# Mutating a nanobody against a Chloroflexota phenylacetic acid catabolic protein

An arginine on one of the target's helices stands out at this site: the starting nanobody meets it with CDR1, CDR2 and framework alike. The target is a phenylacetic acid catabolic protein from Chloroflexota, possibly just one domain of it. All structures and binding effects here are computed, not measured, and may be mistaken.

Target sequence: MTGTAAARIDNAALFAVLASLADNKQAIGRRYAYWANGAPALEAAVAAAAMTQDEIGHARTLYPLLEDFAQAAADPRQVAPETRTLRYHLAFLDSEFASWSDFVATNFLLDGALTTFFEAAQHSAYEPLRQRARKIVQEEQVHRTHAEGWVRRLAKAGGAVRQALVSSLQRLWQETLCWFGPDDDPVMSQLYREGFIDAPPAELRSRYLQRVMPLLESLAIEMPARFDPESKRWLPGEALPWERWEAGSRRLRPAGQEATEEEQP

Starting nanobody: QVQLVESGGGLVQAGGSLRLSCAASGYISSINYMGWYRQAPGKERELVAGINLRGGSTYYADSVKGRFTISRDNAKNTVYLQMNSLKPEDTAVYYCAAKEYSRRIIYYWGQGTQVTVSS

The two are predicted to dock like this:
């Protein structure tokens, strides 16, 4: 048998993850932009403005990929951010940041989780993703340096400033861990099986924890995570709230909110 | 444009081993992923093992982990499936597949090779 060309890509799992990456990048950029004038110092405002442009740029390189999918052709409005009826970004981004510590927590945790995904995609069998992942990972080095610097500064300030940081980290913790999906998530597992990423969801979550936990431990900030010496992996330190996982939008439903009929794959 | 030729199937006793080969020819520079699928009678075709030709990462179905190994000969554009500790449940037609990933995903399939594991 010889190969046949598909008119469009029919891969709901890849579509959903690409849409989630794009939506999160765009939403992060929108939340950062609002804080460019509200940052606590001039250098922070300049950094917020620069990172806003980076995040929006990442989203702009990701959204065009969606047009190649059969899922987009079924409803072209699903690819444009202004016309989407489904939100694929974390619920934390539904609202403006309440404080600079929300900005810092997003920069450290959510940006870090997405970068962990892109690191797993740097050798992706899907060339458009591979190319974008390599560029994004390279640009995210500056974002990581900025995030870690501010985490240190806020933590070392102590008192109410430190507690505001810890509160922001705590409020975002479960959502970023869950973003990779359950250990048996059919969507992320399919991306792994098909060579789009180099690890299954449990391993991605472990890599993300390895990214963030060394700094938090060095600052004596306790988050629900544990290192398992047998597997040599970081693991969640608590049961994650998978009962609130909405697979169609790839996010945790806010606590106390009922599932909606508008959640679609 | 891409042709896949499988070999190495046959009849083997439970606990035995077989090595399947899949040679790719034609316009192979665009192939980014190769894998082995199997289909037993009355069952759906399932992915058994895959290899990303860009980075070399591998995937195995839970039912074959620790028993099967996928590998590639970089010089010959050939992918192998070493099947050890074979069980009657491994009996199936085994198909080689190759995927070209670009702005489109193009699938190429071999003709299949029968593997039969007797108890």
């Amino acid at each position: 048998m010889t190969g046949t060309a598909a008119a469009r890509i029919d891969n709901a799992a890849l579509f959903a993850v690409l849409a989630s990456l794009a939506d999160n990048k765009q939403a992060i950029g929108r939340r950062y932009a609002y804080w460019a004038n509200g940052a606590p110092a001039l250098e922070a405002a300049v950094a917020a403005a620069a990172m806003t442009q980076d995040e929006i740029g990442h989203a702009r390189t990701l959204y065009p990929l969606l047009e190649d999918f059969a899922q987009a052709a079924a409803d072209p409005r699903q690819v444009a951010p202004e016309t989407r009826t489904l939100r694929y970004h974390l619920a934390f981004l539904d609202s403006e940041f309440a404080s600079w510590s929300d900005f810092v927590a997003t920069n450290f945790l959510l940006d870090g989780a997405l970068t962990t995904f892109f690191e797993a995609a740097q050798h992706s069998a899907y060339e458009p993703l591979r190319q974008r992942a390599r560029k994004i990972v390279q640009e995210e080095q500056v974002h990581r340096t900025h995030a870690e610097g501010w985490v240190r500064r806020l933590a070392k300030a102590g008192g109410a400033v430190r507690q505001a940081l810890v509160s922001s980290l705590q409020r975002l913790w479960q959502e970023t861990l869950c973003w990779f999906g359950p250990d048996d998530d059919p969507v992320m597992s399919q991306l792994y099986r098909e060579g789009f990423i180099d690890a299954p969801p449990a391993e991605l979550r472990s890599r993300y924890l390895q990214r963030v936990m060394p700094l938090l431990e060095s600052l004596a900030i306790e988050m629900p995570a544990r290192f398992d010496p047998e597997s040599k992996r970081w693991l969640p330190g608590e049961a994650l709230p998978w009962e609130r996982w909405e697979a169609g939008s790839r996010r945790l439903r806010p606590a106390g909110q009922e599932a909606t009929e508008e959640e679609q794959p | 444009q891409v042709q896949l030729v499988e070999s190495g199937g046959g009849l083997v006793q439970a606990g035995g081993s077989l090595r399947l080969s899949c040679a790719a020819s034609g316009y192979i520079s665009s192939i980014n992923y190769m894998g082995w699928y199997r289909q037993a009678p009355g069952k759906e075709r399932e992915l058994v093992a895959g290899i990303n030709l860009r980075g070399g990462s591998t995937y195995y179905a839970d039912s074959v982990k620790g028993r099967f190994t996928i590998s590639r000969d970089n010089a010959k554009n050939t992918v192998y499936l070493q099947m050890n500790s074979l069980k009657p449940e491994d009996t199936a037609v085994y198909y080689c597949a190759a995927k070209e990933y670009s702005r489109r995903i193009i699938y190429y399939w071999g003709q299949g090779t029968q593997v039969t594991v007797s108890s």

Numbering runs sequentially along each chain, with no antibody scheme. The arginine is target R193, touched by binder Y33, L47 and Y59. Binder N32, N52 and Y101 gather around target A125, while CDR3 continues past target D68 to the N-terminal stretch. Mutations always refer to the binder.

## 1. R104->Y + Y107->E

In our computational screen, R104->Y + Y107->E is predicted to strengthen binding. In CDR3, Y104 gives up the arginine's hydrogen bond to the target A7 backbone but lies against both A6 and A7. E107 loses the backbone pairing with target T4, and binder I106 and Y108 also let go of the N-terminus. These mostly lost contacts do not explain the gain. Both mutations carry forward.

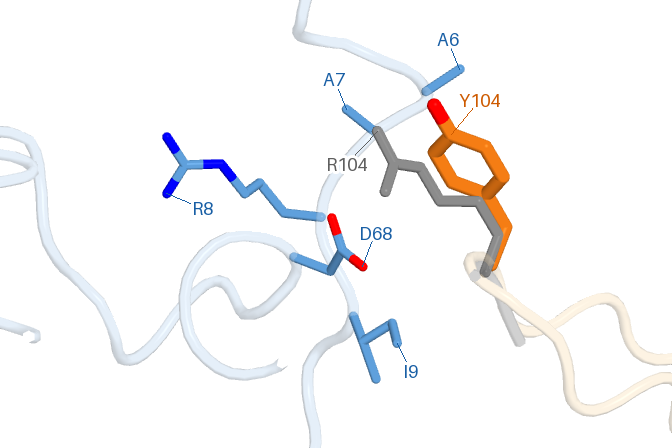
R104->Y near target A6, A7 and I9, with the old side chain gray, the new one orange and target residues blue. These views use one predicted model apiece and draw its polar contacts as dashes; the text follows the consensus of the predictions, so the two can differ.

## 2. S102->Y + I106->S

Per the model, S102->Y + I106->S probably boosts affinity greatly. CDR3's S102 only grazes the target, whereas the larger Y102 rests against target E127. Position 106 has no lasting contact in either form. Hydrogen bonds also appear from binder N32, Y101 and R103 to target A125, E194 and P64, respectively. The added ring is the likelier cause, though it is not tested alone. Both mutations are kept.

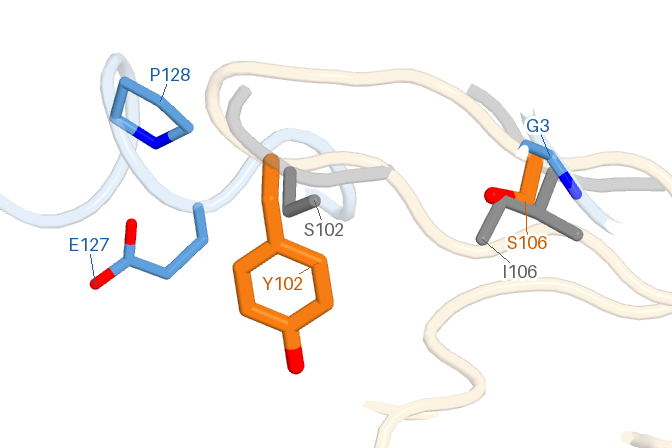
S102->Y + I106->S with target G3, E127 and P128.

## 3. Y33->D + Y101->R

Our model estimates that Y33->D + Y101->R sharply diminishes binding, and it finds no reliable placement for the mutant. In CDR1, Y33 had hydrogen-bonded to the target R193 backbone and covered R193 to G195. In CDR3, Y101 had lain against target A125, Y126 and F196. Charged replacements may suit these surfaces poorly, particularly an aspartate near target E194. The best design so far stands.

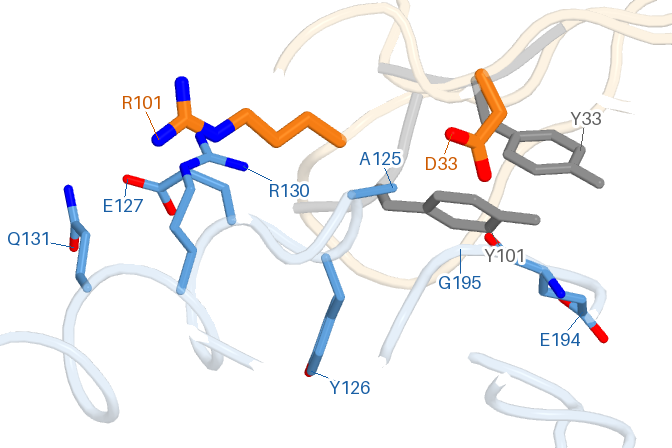
Y33->D + Y101->R overlaid on the earlier pose, near target A125, Y126, E127, E194 and G195.

## 4. I31->V + Y104->R + I105->F

Engineered into the best design so far, I31->V + Y104->R + I105->F is expected to tighten binding. CDR1 position 31 stays out of steady contact. Y104 by now only brushes target I9, and the restored arginine rests on A6. Where I105 reached just target I9, F105 also meets L14, Y126 and F196. Filling this hydrophobic patch plausibly outweighs the hydrogen bonds lost by binder N52, Y101 and R103, although the mutations are not separated. All three carry forward.

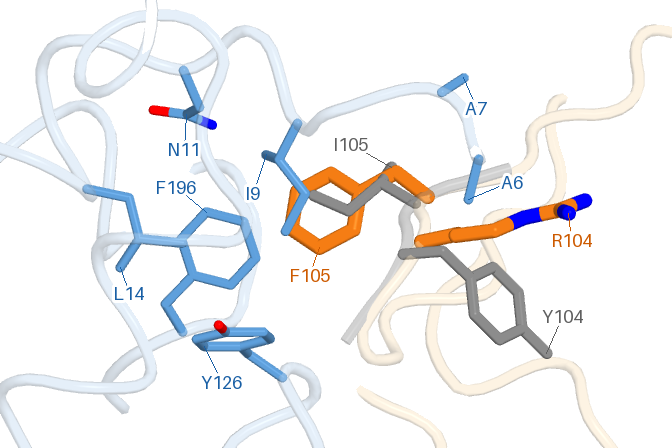
I105->F + Y104->R with target A6, I9, L14, Y126 and F196.

## 5. R103->L + R104->L

With R103->L + R104->L installed, the nanobody is predicted to be an inferior binder. CDR3's R103 forms a salt bridge with target D68, which the uncharged L103 hardly reaches. L104 trades contact with target A6 for A7. The lost charge pair is a likely cost, and new contacts from binder Y33 and N52 do not make up the difference. Both arginines stay.

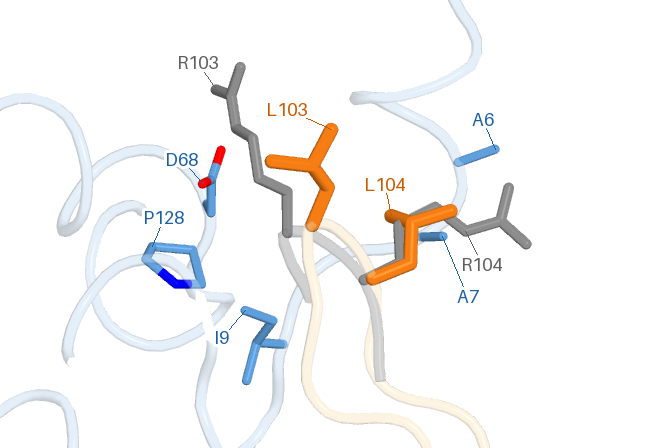
R103->L + R104->L near target A6, A7, I9 and D68.

## 6. Y33->W + F105->L

Against the best design so far, Y33->W + F105->L comes out far worse in predicted binding. W33 lacks the tyrosine's hydrogen bond to target R193 and makes only glancing contact. L105 keeps target I9 and adds a backbone hydrogen bond with A7, but no longer reaches L14, Y126 or F196, suggesting that leucine is too small for the patch. Binder T58 also loses its backbone hydrogen bond to target Y192. Neither mutation is kept.

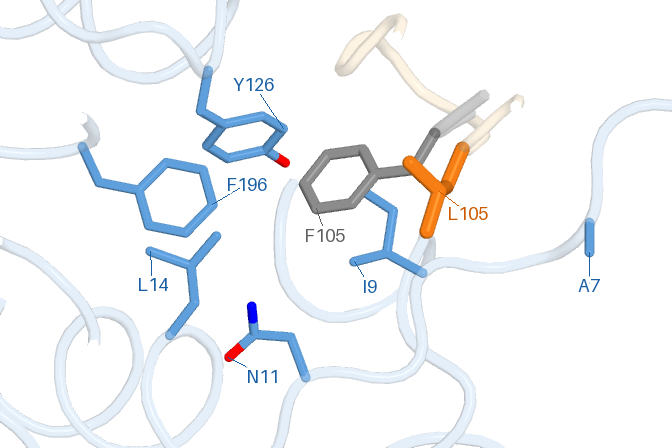
F105->L beside target A7, I9, L14, Y126 and F196.

## 7. R54->N + S57->N

The screen predicts that R54->N + S57->N leaves binding essentially unchanged. In CDR2, R54 presses against target R130 despite their like charges. N54 removes that repulsion but also most of the contact, while N57 settles against target D198, which serine only skimmed. The effects may be small or may cancel. The best design so far is retained.

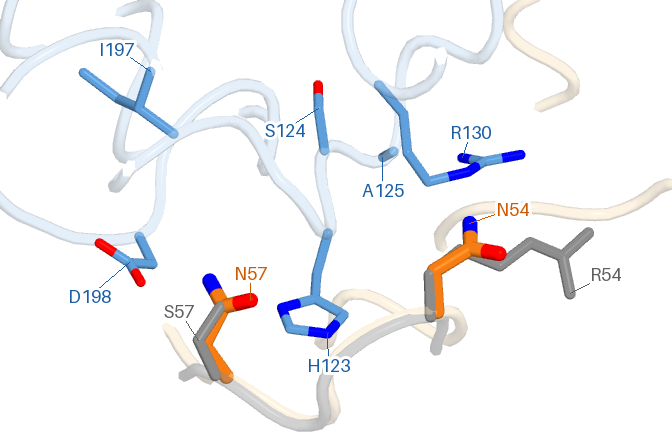
R54->N + S57->N with target H123, A125, R130 and D198.

## 8. N52->M + Y101->T + F105->L

According to the model, N52->M + Y101->T + F105->L probably lowers affinity severely, leaving no dependable bound structure. CDR2's N52 had hydrogen-bonded to the target H123 backbone, which a methionine side chain is ill-equipped to do. The other mutations remove the two rings lying against target Y126 and F196. Any of these losses could be responsible, and the mutant is dropped.

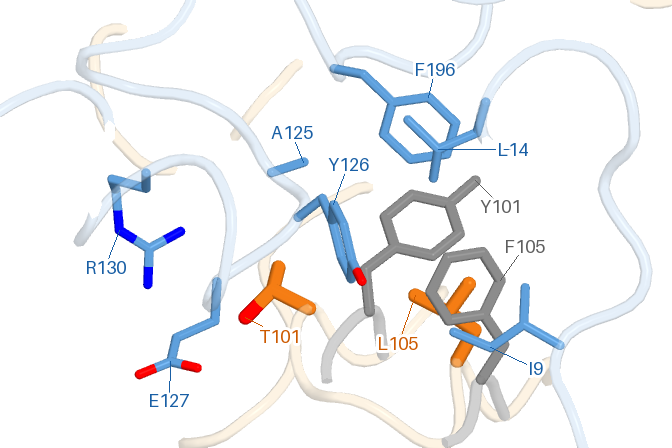
Y101->T + F105->L overlaid on the earlier pose, among target I9, L14, A125, Y126 and F196.

## 9. N52->H + G55->D + Y101->F

We compute that N52->H + G55->D + Y101->F greatly diminishes binding, with the mutant's position uncertain. F101 retains the ring, so suspicion falls more on CDR2. There, histidine may not reproduce the N52 hydrogen bond, and aspartate adds bulk and charge where glycine passes near target H123. None carries forward.

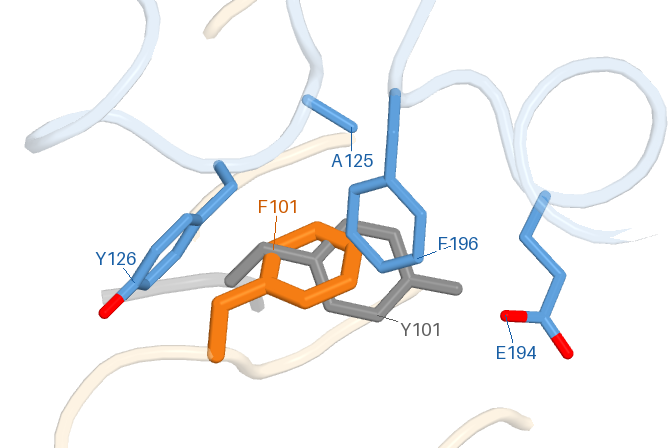
Y101->F near target A125, Y126, E194 and F196.

## 10. G55->S + Y102->S

Built into the best design so far, G55->S + Y102->S is predicted to loosen binding. S55 gains contact with target H123, but S102 largely gives up the tyrosine's hold on target E127. Binder N52 and Y101 slip off target A125, and F105 off L14, although new contacts form with A7 and G195. Together with mutant 2, this suggests that Y102 helps seat its neighbors. The mutant is set aside.

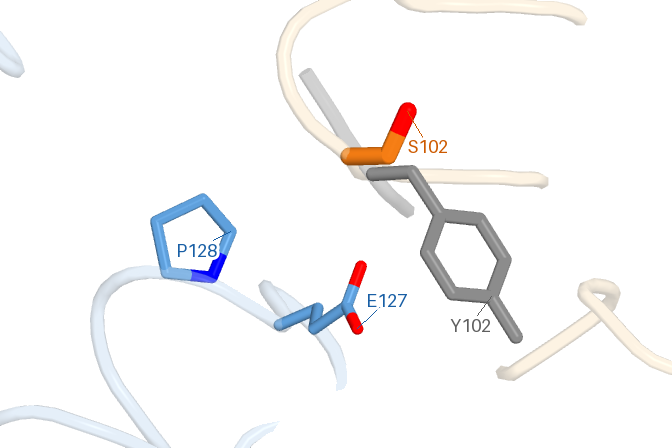
Y102->S beside target E127 and P128.

## 11. Y33->W + Y101->L

With Y33->W + Y101->L in place, the nanobody is modelled as a roughly equivalent binder. W33 moves from target R193 to G195 over to A125. L101 keeps A125 and the backbone hydrogen bond with target E127, but leaves Y126 and F196. New contacts may compensate: binder R54 forms a salt bridge with E127, and R103 reaches target P64 and L65. Since W33 is tolerated here, F105->L becomes the stronger suspect in mutant 6. The best design so far is unchanged.

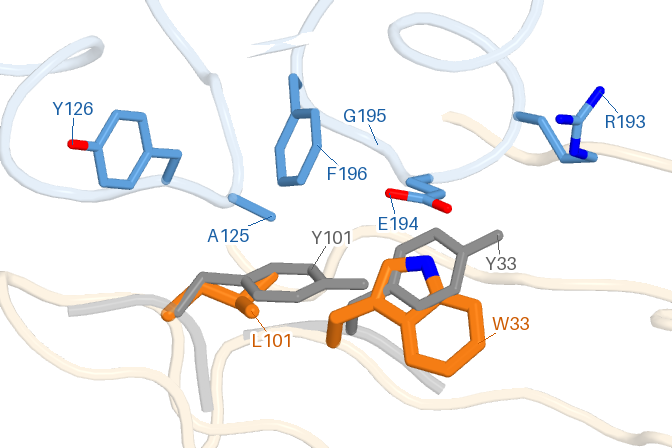
Y33->W + Y101->L with target A125, Y126, R193, E194 and F196.

## 12. G55->T + T58->I + F105->L

Relative to the best design so far, G55->T + T58->I + F105->L is computed to bind far worse, and no convincing complex emerges. T58 bonds to target Y192 through its backbone, which isoleucine could in principle preserve. A branched residue at 55 may strain CDR2, and L105 again shrinks the side chain at the hydrophobic patch. All are discarded.

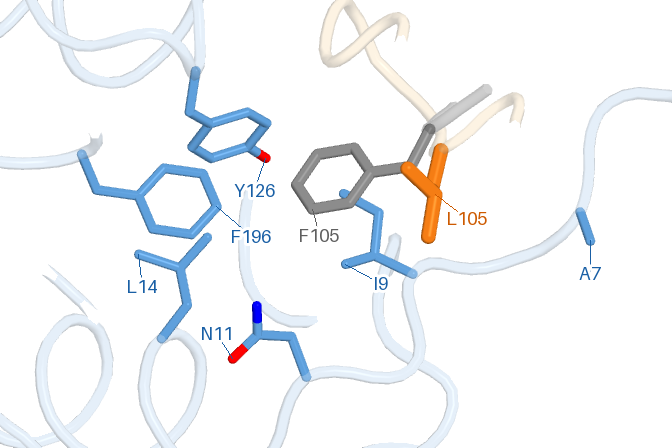
F105->L near target I9, L14, Y126 and F196.

## 13. R54->D + Y59->V + F105->Y

In the screen, R54->D + Y59->V + F105->Y is predicted to weaken binding drastically, with no trustworthy docking. D54 might complement target R130, but V59 removes the CDR2 ring resting on target Y192 and R193, and Y105 brings a hydroxyl to a nonpolar patch. Their separate effects are unknown, and none is kept.

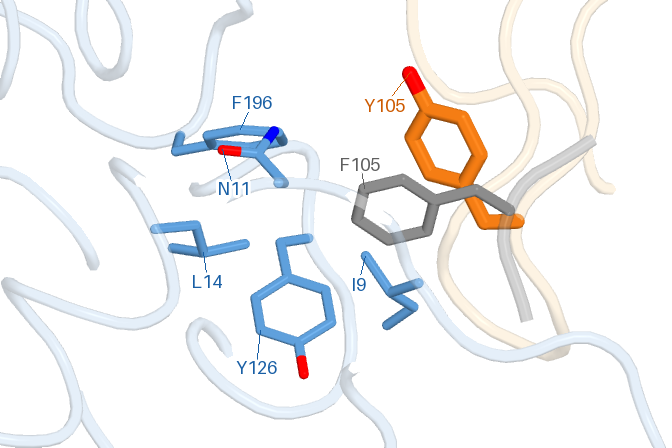
F105->Y overlaid on the earlier pose, with target I9, L14, Y126 and F196.

## 14. N52->T + Y101->L

By the model's account, N52->T + Y101->L probably cuts affinity steeply, and the binding geometry is unresolved. L101 was tolerated alongside W33, which points toward T52: threonine may be too short to reach the target H123 backbone. Alternatively, L101 may depend on W33. The mutant is not adopted.

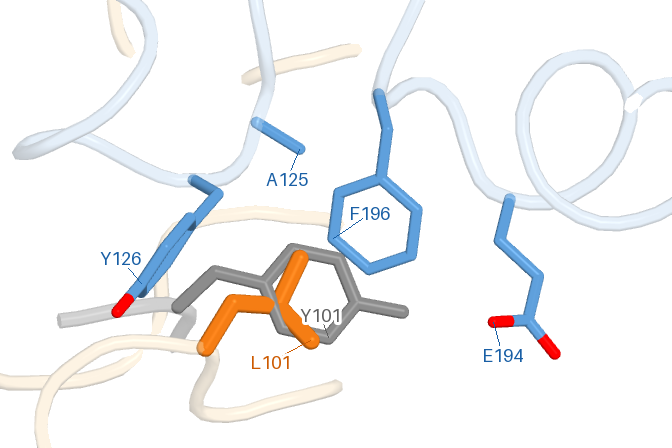
Y101->L near target A125, Y126, E194 and F196.

## 15. Y33->H + R103->Y

Our model estimates that Y33->H + R103->Y diminishes binding by a wide margin. H33 preserves the hydrogen bond to target R193 and the contact with E194, but loses G195. Y103 forfeits the salt bridge with target D68 and merely grazes I9. As in mutant 5, the missing charge pair is a plausible cause, perhaps compounded by the smaller ring at 33. Neither mutation is kept.

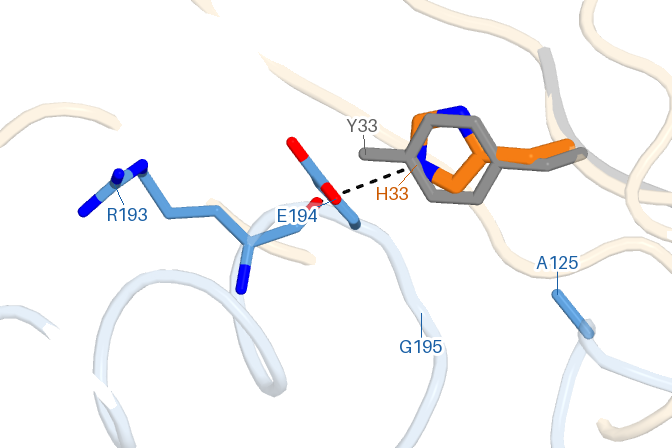
Y33->H beside target A125, R193, E194 and G195.

## The final design and what the target favors

Mutant 4 is the overall best, with a confidently modelled interface and far better predicted binding than the start. Its net changes are I31->V + S102->Y + I105->F + I106->S + Y107->E.

Final nanobody: QVQLVESGGGLVQAGGSLRLSCAASGYISSVNYMGWYRQAPGKERELVAGINLRGGSTYYADSVKGRFTISRDNAKNTVYLQMNSLKPEDTAVYYCAAKEYYRRFSEYWGQGTQVTVSS

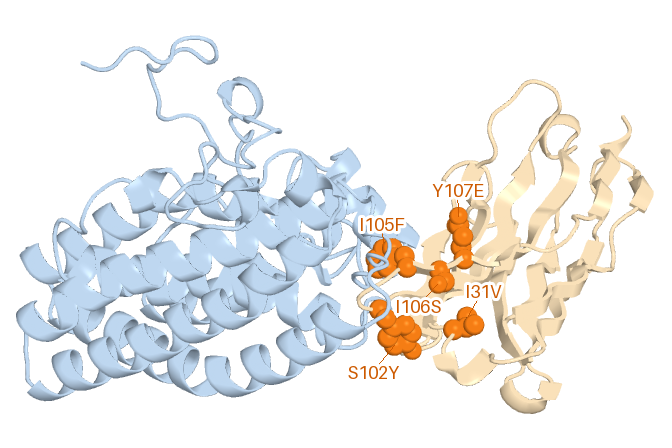
The final complex, with the target pale blue, the binder pale orange and side chains that differ from the start as orange spheres.

The predictions favor a CDR3 with phenylalanine at 105 against target I9, L14, Y126 and F196, tyrosine at 102 against E127, and arginine at 103 paired with D68. In CDR2 they favor a compact hydrogen-bonding asparagine at 52 facing target H123, with G55 and the T58 and Y59 contacts around Y192 and R193 left intact. Binder positions 33 and 101 suit bulky, uncharged side chains: two tyrosines, or tryptophan paired with leucine. Positions 54, 57 and 104 appear more flexible.

The predictions argue against shrinking binder 102 or 105, adding a hydroxyl at 105, neutralizing 103, replacing N52, or placing charges at 33 and 101 together. Every mutant combines mutations, so each of these preferences remains an inference.